Mutating a nanobody against a UBC core domain

The target is a UBC core domain-containing protein from Dikarya, possibly just one domain of it: MTYWNGTILGPPHSNHANRIYSLSIECGPNYPDEPPKIKFISRVNLPCVDVNTGEVKPTEFHTLRDWKRSYTMETILLELRKEMALPANKKLGQPKEGTTF

The starting nanobody, numbered sequentially rather than by an antibody scheme, is: QVQLQESGGGLVQAGGSLRLSCTTSGFTSSLDIVSWFRQAPGEEREFVGEISTSSGSTRYADSVKGRFTISRDNAKNTFYLQMNSLKTEDTAVYYCARLFLVPLRKGGEPPNPWGQGTQVTVSS

Folding the sequences together gives this model.
Amino acid sequence: MTYWNGTILGPPHSNHANRIYSLSIECGPNYPDEPPKIKFISRVNLPCVDVNTGEVKPTEFHTLRDWKRSYTMETILLELRKEMALPANKKLGQPKEGTTF
Amino acid sequence: QVQLQESGGGLVQAGGSLRLSCTTSGFTSSLDIVSWFRQAPGEEREFVGEISTSSGSTRYADSVKGRFTISRDNAKNTFYLQMNSLKTEDTAVYYCARLFLVPLRKGGEPPNPWGQGTQVTVSS
């Protein structure tokens, strides 16, 4: 069981832009055969992220839903950044910068 | 301890050039994206540009396209922002940032993603 802190740079041309998001990543004993648990520490409004806890919901995020043992924590961070840039997501209103779950 | 250190700022006349450096001291493997931001007094931080370390692709804000170039030192964790044809509106504190992964210490706080930056002042 290991814990990691990761960051995501909000993509340009989105309401996430100009922000750095901090996340916690929990790698259980079966990682990488099973995906890690991912939680945003920085507040974010993103459909795959639980509004109350900051947890990335595996059923709502393709990288975790269709997990492969060849994926890395970097894969997860980069794919979450791409989620922020999706047309449906890039204009979502965002919480005040610097607030946390 | 220190994740990102910006340097190379200073006072320069409009039309001049300046090169900023961002040196990283990470505990784990590098991530794919390194970005530069800037913040003028009383304003929010503004994206300047980014480089993908895996592909080498770069991307810039419209306000700096054609004037600023991001590059990397192949042998080191140093990234550069070359700023040419500087304008007074480029005056700001410049920050670098990157995605990173570090072990989360017991009871520790995540690292502050924003350092002190480096001041660039462009005079007319």

Every structure and outcome here comes from prediction, and nothing about binding has been measured.

The first design is p.Thr28Phe/p.Pro113Phe. The nanobody's Thr28, in CDR1, has no stable contact with the target, while Pro113 in CDR3 rests against target Ile20. The pair is predicted to be deleterious, and the starting sequence remains the current lead. The mutant cannot be placed reliably on the target, so there are no new contacts to interpret and neither phenylalanine can be singled out.

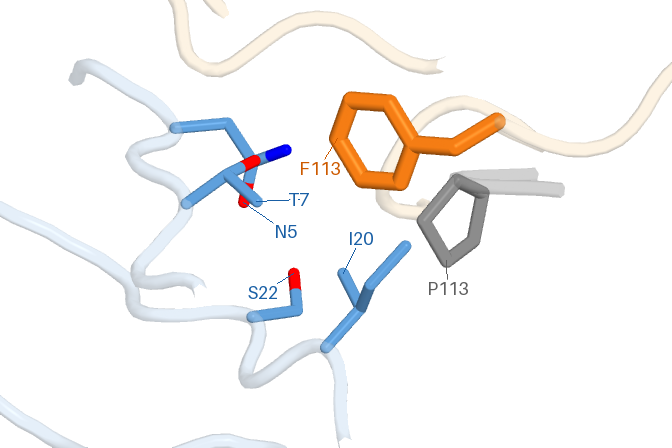
The p.Pro113Phe site with target Asn5, Thr7, Ile20 and Ser22, showing the old side chain in gray, the new one in orange and target residues in blue. Dashes in these pictures mark polar contacts in a single prediction; the text counts only contacts that most of the models share.

Next, p.Ser29Tyr/p.Ser35Thr changes two CDR1 serines. Ser29 hydrogen-bonds to target Glu74, and Ser35 grazes target Leu9. The result is predicted to be neutral, and neither mutation is kept. Tyr29 lies against target Trp4, Thr35 still only grazes Leu9, and binder Leu104 stops packing against target Tyr3. The new aromatic contact may roughly offset what is lost.

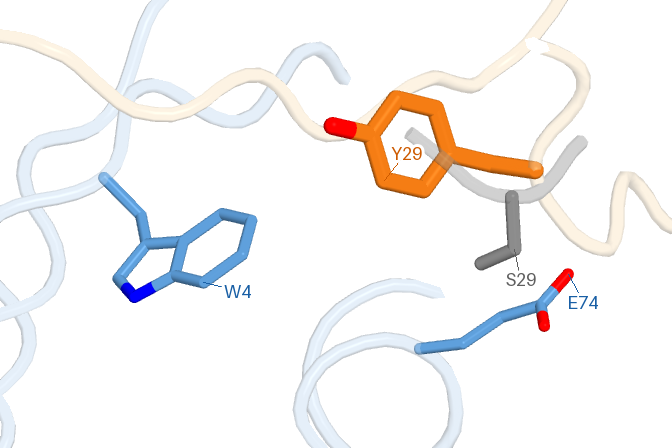
The p.Ser29Tyr mutation with target Trp4 and Glu74.

The design p.Asp32Ser/p.Thr53Val/p.Leu99Met alters all three CDRs. Asp32 brushes target Leu78, Thr53 has no consistent partner, and Leu99 sits against target Ile8 and Leu77. Predicted affinity rises sharply, making this the current lead. Ser32 and Val53 add no contacts, but Met99 reaches Thr7, Ile8 and Leu9 on a target strand as well as Leu77 and Leu78 on a helix. Its longer, flexible side chain probably fits this largely hydrophobic surface better, though this design alone cannot separate the three mutations.

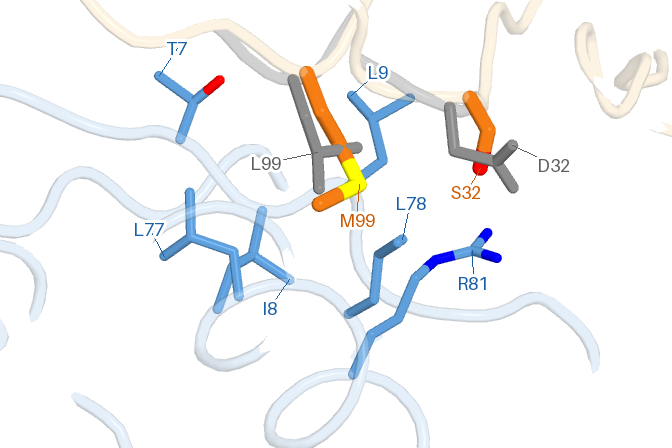
The p.Leu99Met/p.Asp32Ser mutations with target Thr7, Ile8, Leu9, Leu77, Leu78 and Arg81.

In CDR3, p.Val102Asp replaces a valine whose backbone hydrogen-bonds to that of target Asn5. This design is expected to be a weaker binder and is dropped. Asp102 keeps the bond, but binder Pro110 loses its contact with Asn5. Valine favors an extended backbone more than aspartate does, so it may help hold the loop in shape.

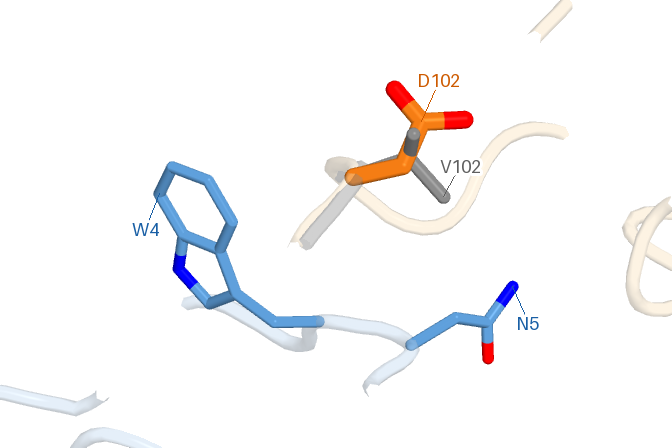
The p.Val102Asp mutation beside target Trp4 and Asn5.

Further along CDR3, p.Pro111Asp changes a proline that only skims target Asn5. Predicted affinity falls, so the proline stays. Asp111 makes the same faint contact, which leaves the result unexplained, although proline's rigid ring might help brace the loop.

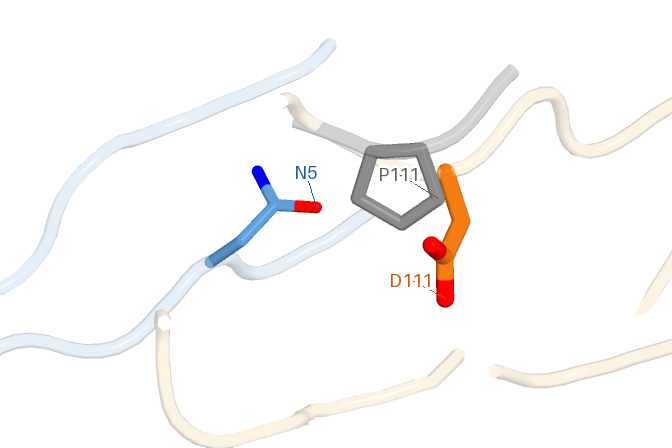
The p.Pro111Asp mutation near target Asn5.

With p.Ser32His, a ring replaces the small CDR1 side chain that brushes target Leu78. The mutation is predicted to be neutral and is not adopted. His32 packs against target Glu74 and Leu78, while the binder's framework residue Arg45 loses a backbone hydrogen bond with target Asn18. The gain and the loss may cancel.

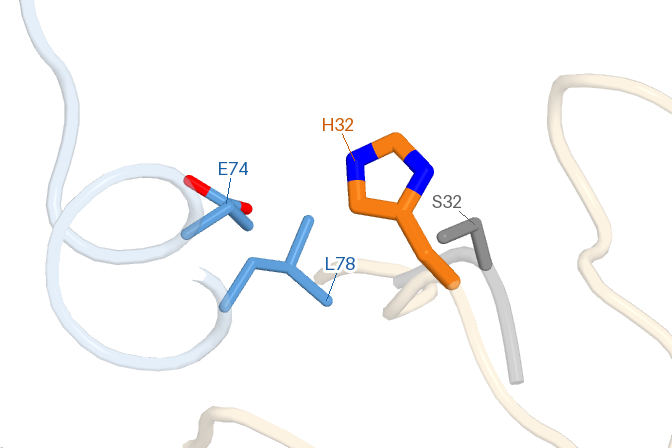
The p.Ser32His mutation with target Glu74 and Leu78.

The design p.Leu31Asn/p.Leu104Lys makes two leucines polar. Leu31 in CDR1 touches target Glu74, while Leu104 in CDR3 pairs its backbone with target Tyr3 and lies against Trp4 and Asn5. Predicted affinity is about the same, and the current lead stands. Asn31 shifts to target Leu78. Lys104 keeps the old contacts, packs against Tyr3 and hydrogen-bonds to target Ser24, suggesting that lysine's long carbon chain can stand in for leucine.

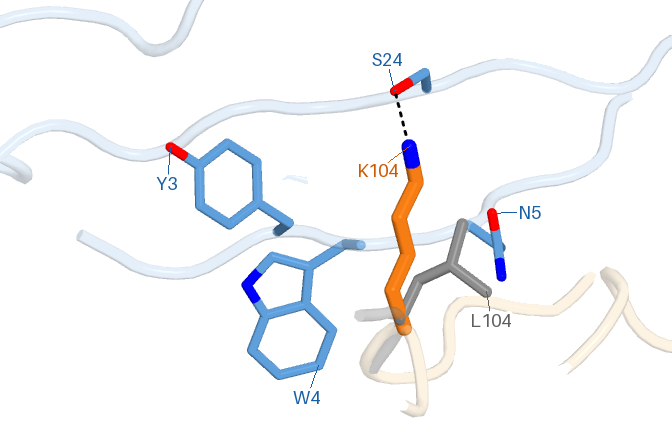
The p.Leu104Lys mutation with target Tyr3, Trp4, Asn5 and Ser24.

The reversion p.Met99Leu removes the methionine that spans the target's strand and helix, leaving binder Ser32 and Val53 in place. The modelled interface deteriorates greatly, and Met99 is retained. Leu99 reaches only target Ile8 and Leu78. Binder Ile33 also loses target Leu9, and binder Arg45 loses its bond to target Asn18 and its salt bridge with Glu97. This isolates methionine's contribution and suggests that its fit helps seat other parts of the nanobody.

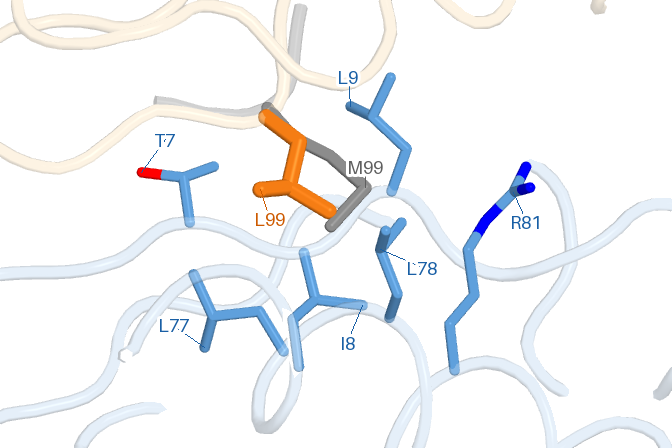
The p.Met99Leu mutation among target Thr7, Ile8, Leu9, Leu77, Leu78 and Arg81.

Three CDR3 residues change in p.Phe100Arg/p.Leu104Ile/p.Lys106Ser. Phe100 packs against target Thr7 and forms backbone hydrogen bonds with it, Leu104 lies along target Tyr3 to Asn5, and Lys106 touches Tyr3. The combination is predicted to be deleterious and is discarded. The new residues preserve those contacts, but binder Arg45 again loses target Asn18 and Glu97, so the cost may arise away from the mutated sites.

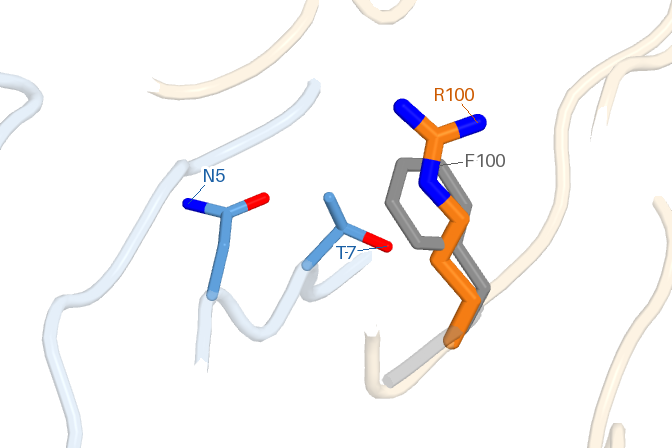
The p.Phe100Arg mutation with target Asn5 and Thr7.

In the same loop, p.Val102Asn/p.Lys106Val/p.Pro111Leu replaces the valine paired with target Asn5, the lysine on target Tyr3 and the proline skimming Asn5. Predicted affinity falls, leaving the current lead unchanged. Asn102 keeps the backbone bond, but Val106 and Leu111 have no lasting contact, and binder Pro110 comes away from Asn5. The loop probably sits less snugly, with no single mutation clearly responsible.

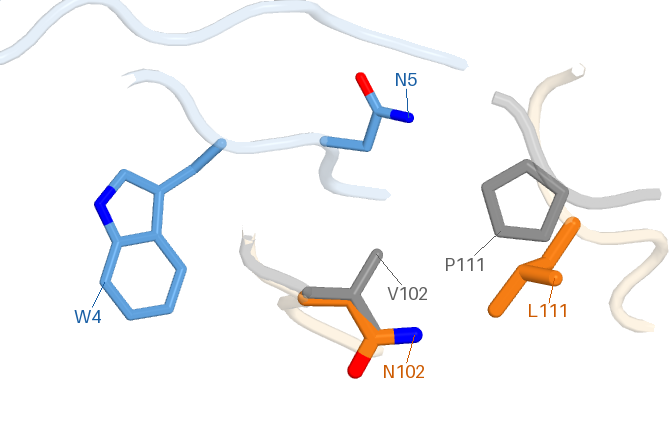
The p.Val102Asn/p.Pro111Leu mutations with target Trp4 and Asn5.

Also in CDR3, p.Arg98Thr/p.Pro103Leu changes an arginine that lightly touches target Thr7 and Leu9 and a proline resting on target Trp4. The modelled interface improves, and this becomes the current lead. Thr98 makes a backbone hydrogen bond with Thr7, and Leu103 covers target Thr2 as well as Trp4. Binder Ser32 and Met99 gain contacts with target Glu74 and Arg81, respectively. Either mutation, or both, may let the loop lie closer along the target strand.

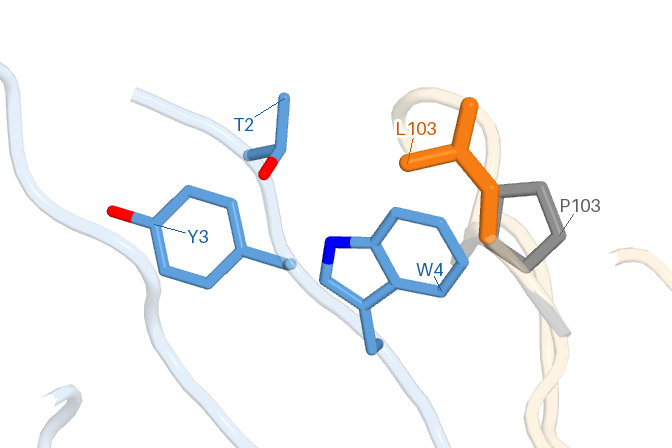
The p.Pro103Leu mutation with target Thr2, Tyr3 and Trp4.

Next, p.Phe100Val shrinks the aromatic side chain lying on target Thr7. The design is expected to be a weaker binder and is set aside. Val100 keeps the backbone hydrogen bonds but not the packing, and binder Pro110 loses target Asn5. The cost could come from the missing ring or from how a branched valine sits within the loop.

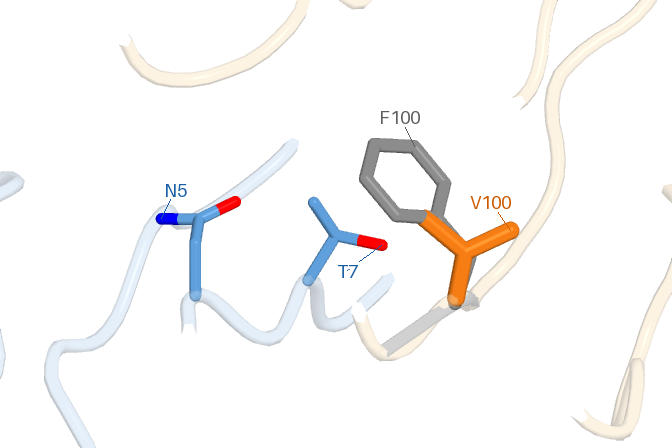
The p.Phe100Val mutation beside target Asn5 and Thr7.

The design p.Leu31Lys/p.Ser35Ile/p.Pro111Tyr alters three residues with only glancing contacts, to target Glu74, Leu9 and Asn5 respectively. Predicted affinity falls steeply, and none is kept. Lys31 meets target Leu78, Ile35 presses on Leu9, and Tyr111 hardly reaches Asn5. Despite some gains elsewhere, binder Ser32 loses Glu74 and Leu78, and binder Ile33 loses Leu9. The new CDR1 side chains may be displacing their neighbors.

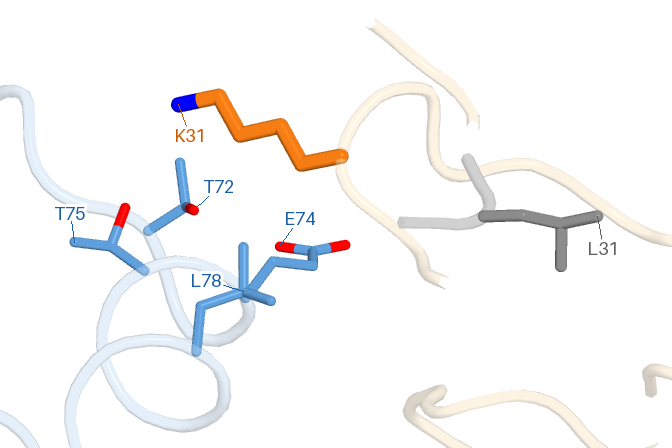
The p.Leu31Lys mutation with target Thr72, Glu74, Thr75 and Leu78, the old binder overlaid on the new pose.

In p.Phe100Trp/p.Val102Ser/p.Pro111Tyr, the residues replaced are the phenylalanine on target Thr7 and the valine and proline by target Asn5. The set is predicted to be deleterious and is not carried forward. Trp100 spreads across target Asn5, Gly6 and Thr7, Ser102 keeps the backbone bond, and Tyr111 grazes target Ser22. However, binder Ser32, Ile33 and Leu103 lose target Leu78, Leu9 and Thr2, respectively, which may outweigh the larger ring's extra contacts.

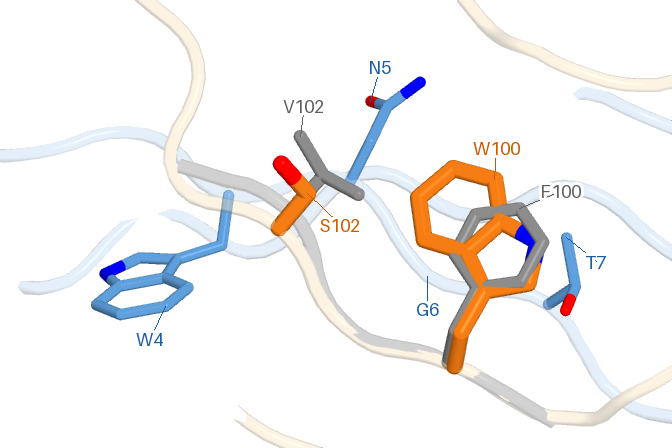
The p.Phe100Trp/p.Val102Ser mutations with target Trp4, Asn5, Gly6 and Thr7.

The design p.Thr98Arg/p.Met99Leu/p.Pro110Ile changes the threonine bonded to target Thr7, the methionine spanning strand and helix, and a proline on target Asn5. The modelled interface deteriorates severely, so the current lead holds. Arg98 lacks the bond, Leu99 misses target Leu9, Leu78 and Arg81, and binder Ile33 loses Leu9, while Ile110 still touches Asn5. Given the earlier single reversion, losing methionine probably explains much of this.

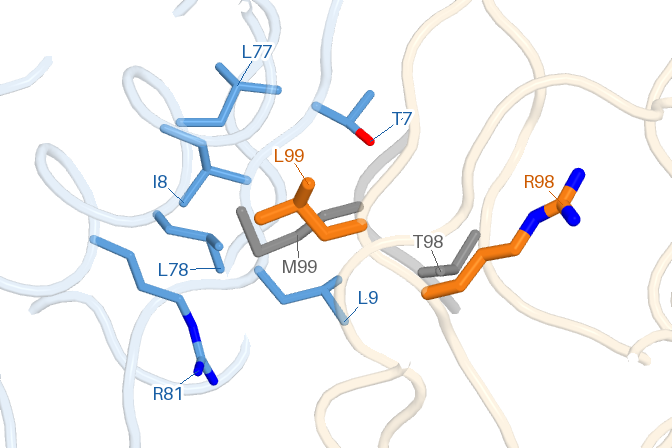
The p.Met99Leu/p.Thr98Arg mutations with target Thr7, Ile8, Leu9, Leu77, Leu78 and Arg81.

With p.Thr98Arg/p.Phe100Gly/p.Leu104Val, two residues bonded to target Thr7 change along with the leucine lying on target Trp4 and Asn5. The outcome is predicted to be neutral, and the design is not adopted. Arg98 loses its bond, but Gly100 and Val104 keep their backbone pairing, while binder Ser32 bonds to target Glu74 and binder Lys106 meets target Tyr3. Those gains may compensate. A ring at position 100 is dispensable in this combination, so its absence may not fully explain the Val100 result.

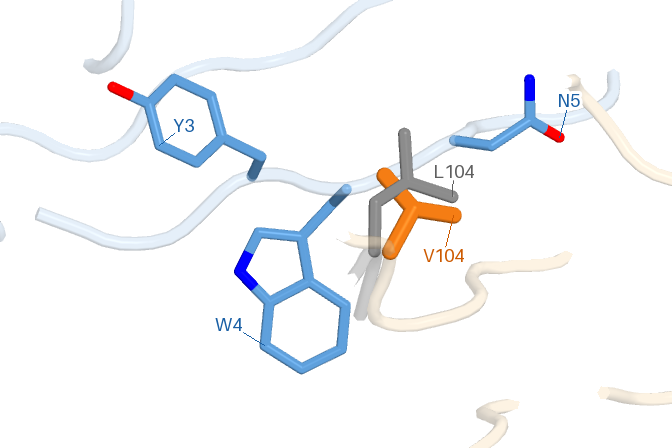
The p.Leu104Val mutation with target Tyr3, Trp4 and Asn5.

Next, p.Thr98Val/p.Leu103Tyr replaces the threonine bonded to target Thr7 and the leucine covering target Thr2 and Trp4. Predicted affinity falls, and both mutations are dropped. The new residues keep those contacts, but binder Met99 loses target Thr7 and Arg81, and binder Ser32 trades packing on target Leu78 for a bond to Glu74. A small shift around the methionine may be the cause.

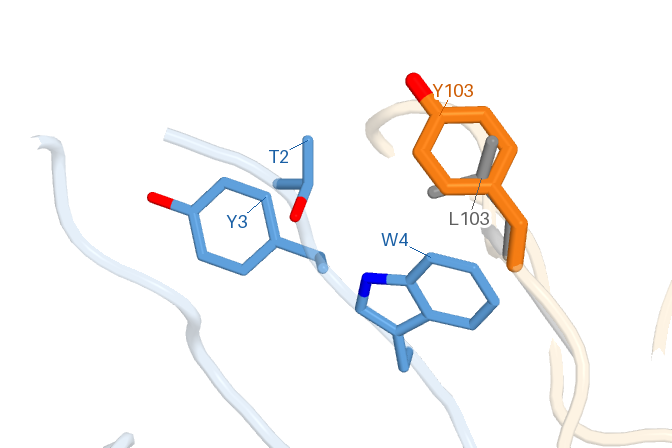
The p.Leu103Tyr mutation beside target Thr2, Tyr3 and Trp4.

In CDR2, p.Ser52Asn changes a serine with no persistent target contact. The mutation is predicted to be beneficial and joins the current lead. Asn52 has no such contact either, and the only difference is that binder Ser32 stops packing against target Glu74. The contacts do not explain the gain.

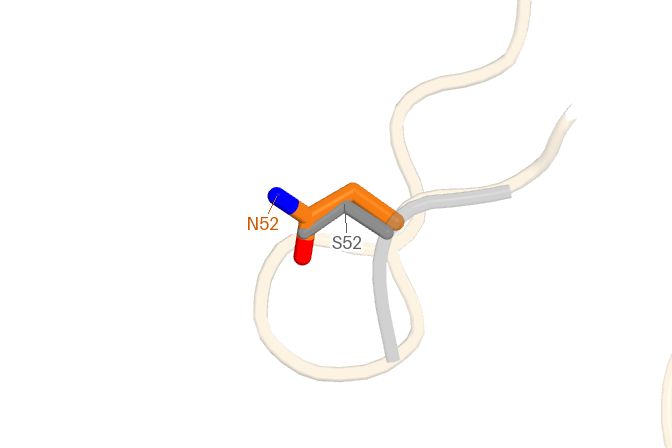
The p.Ser52Asn mutation, with no target residue near enough to draw.

In CDR1, p.Ser35Val replaces the serine that grazes target Leu9. The design is expected to be a much weaker binder and is rejected. Val35 packs against Leu9 and binder Ser30 bonds to target Glu74, but binder Ile33 loses Leu9, as it does in the Ile35 design. Threonine, similar in size to valine, is tolerated in an earlier pair on the starting sequence, so losing the hydroxyl may matter more than adding bulk.

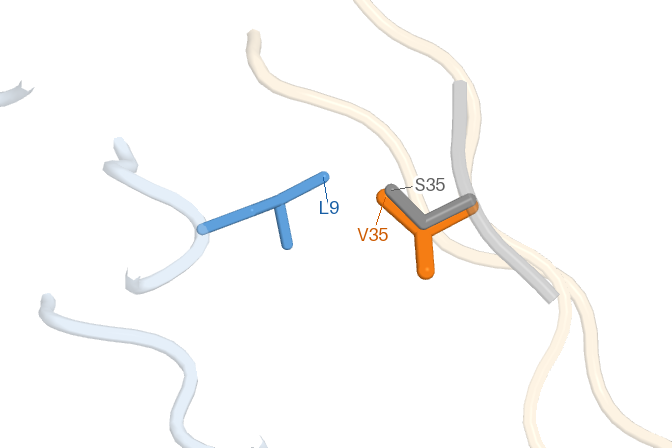
The p.Ser35Val mutation next to target Leu9.

The best design overall carries p.Asp32Ser/p.Ser52Asn/p.Thr53Val/p.Arg98Thr/p.Leu99Met/p.Pro103Leu. Its interface is modelled with confidence, and it is expected to be a far stronger binder than the starting nanobody. Its sequence is: QVQLQESGGGLVQAGGSLRLSCTTSGFTSSLSIVSWFRQAPGEEREFVGEINVSSGSTRYADSVKGRFTISRDNAKNTFYLQMNSLKTEDTAVYYCATMFLVLLRKGGEPPNPWGQGTQVTVSS

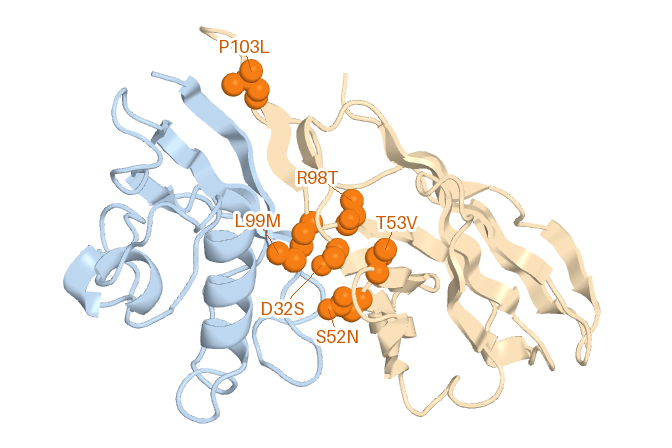
The whole final complex, with the target in pale blue, the binder in pale orange and side chains that differ from the start as orange spheres.

Against this target, the predictions favor a CDR3 that runs along the strand from Thr2 to Leu9, with the backbones of binder residues 100, 102 and 104 bonded to target Thr7, Asn5 and Tyr3. The clearest side-chain preference is methionine over leucine at binder position 99, bridging that strand and the helix bearing Leu77, Leu78 and Arg81. Binder Thr98 and Leu103 are favored as a pair, and Asn52 helps for reasons the contacts do not reveal. Phenylalanine is preferred to valine at 100, while position 104 appears more tolerant.

Around this core, the best model keeps several contacts whose binder residues are never varied. Hydrophobic Leu101 meets target Met73 and Leu77, and Ile33 meets target Leu9. The framework's aromatic Phe37, Phe47 and Trp114 cover target Asn18, Pro12 and Ile20, while binder Glu50 and Arg45 form salt bridges with target Arg81 and Glu97.

The predictions argue against aspartate in place of binder Val102 or Pro111, and every combination that changes either also fares worse. They favor serine over a branched hydrophobic residue at 35. More broadly, they give little reward for new contacts that come at the expense of existing ones: every large fall in predicted affinity coincides with binder Ile33 losing its hold on target Leu9.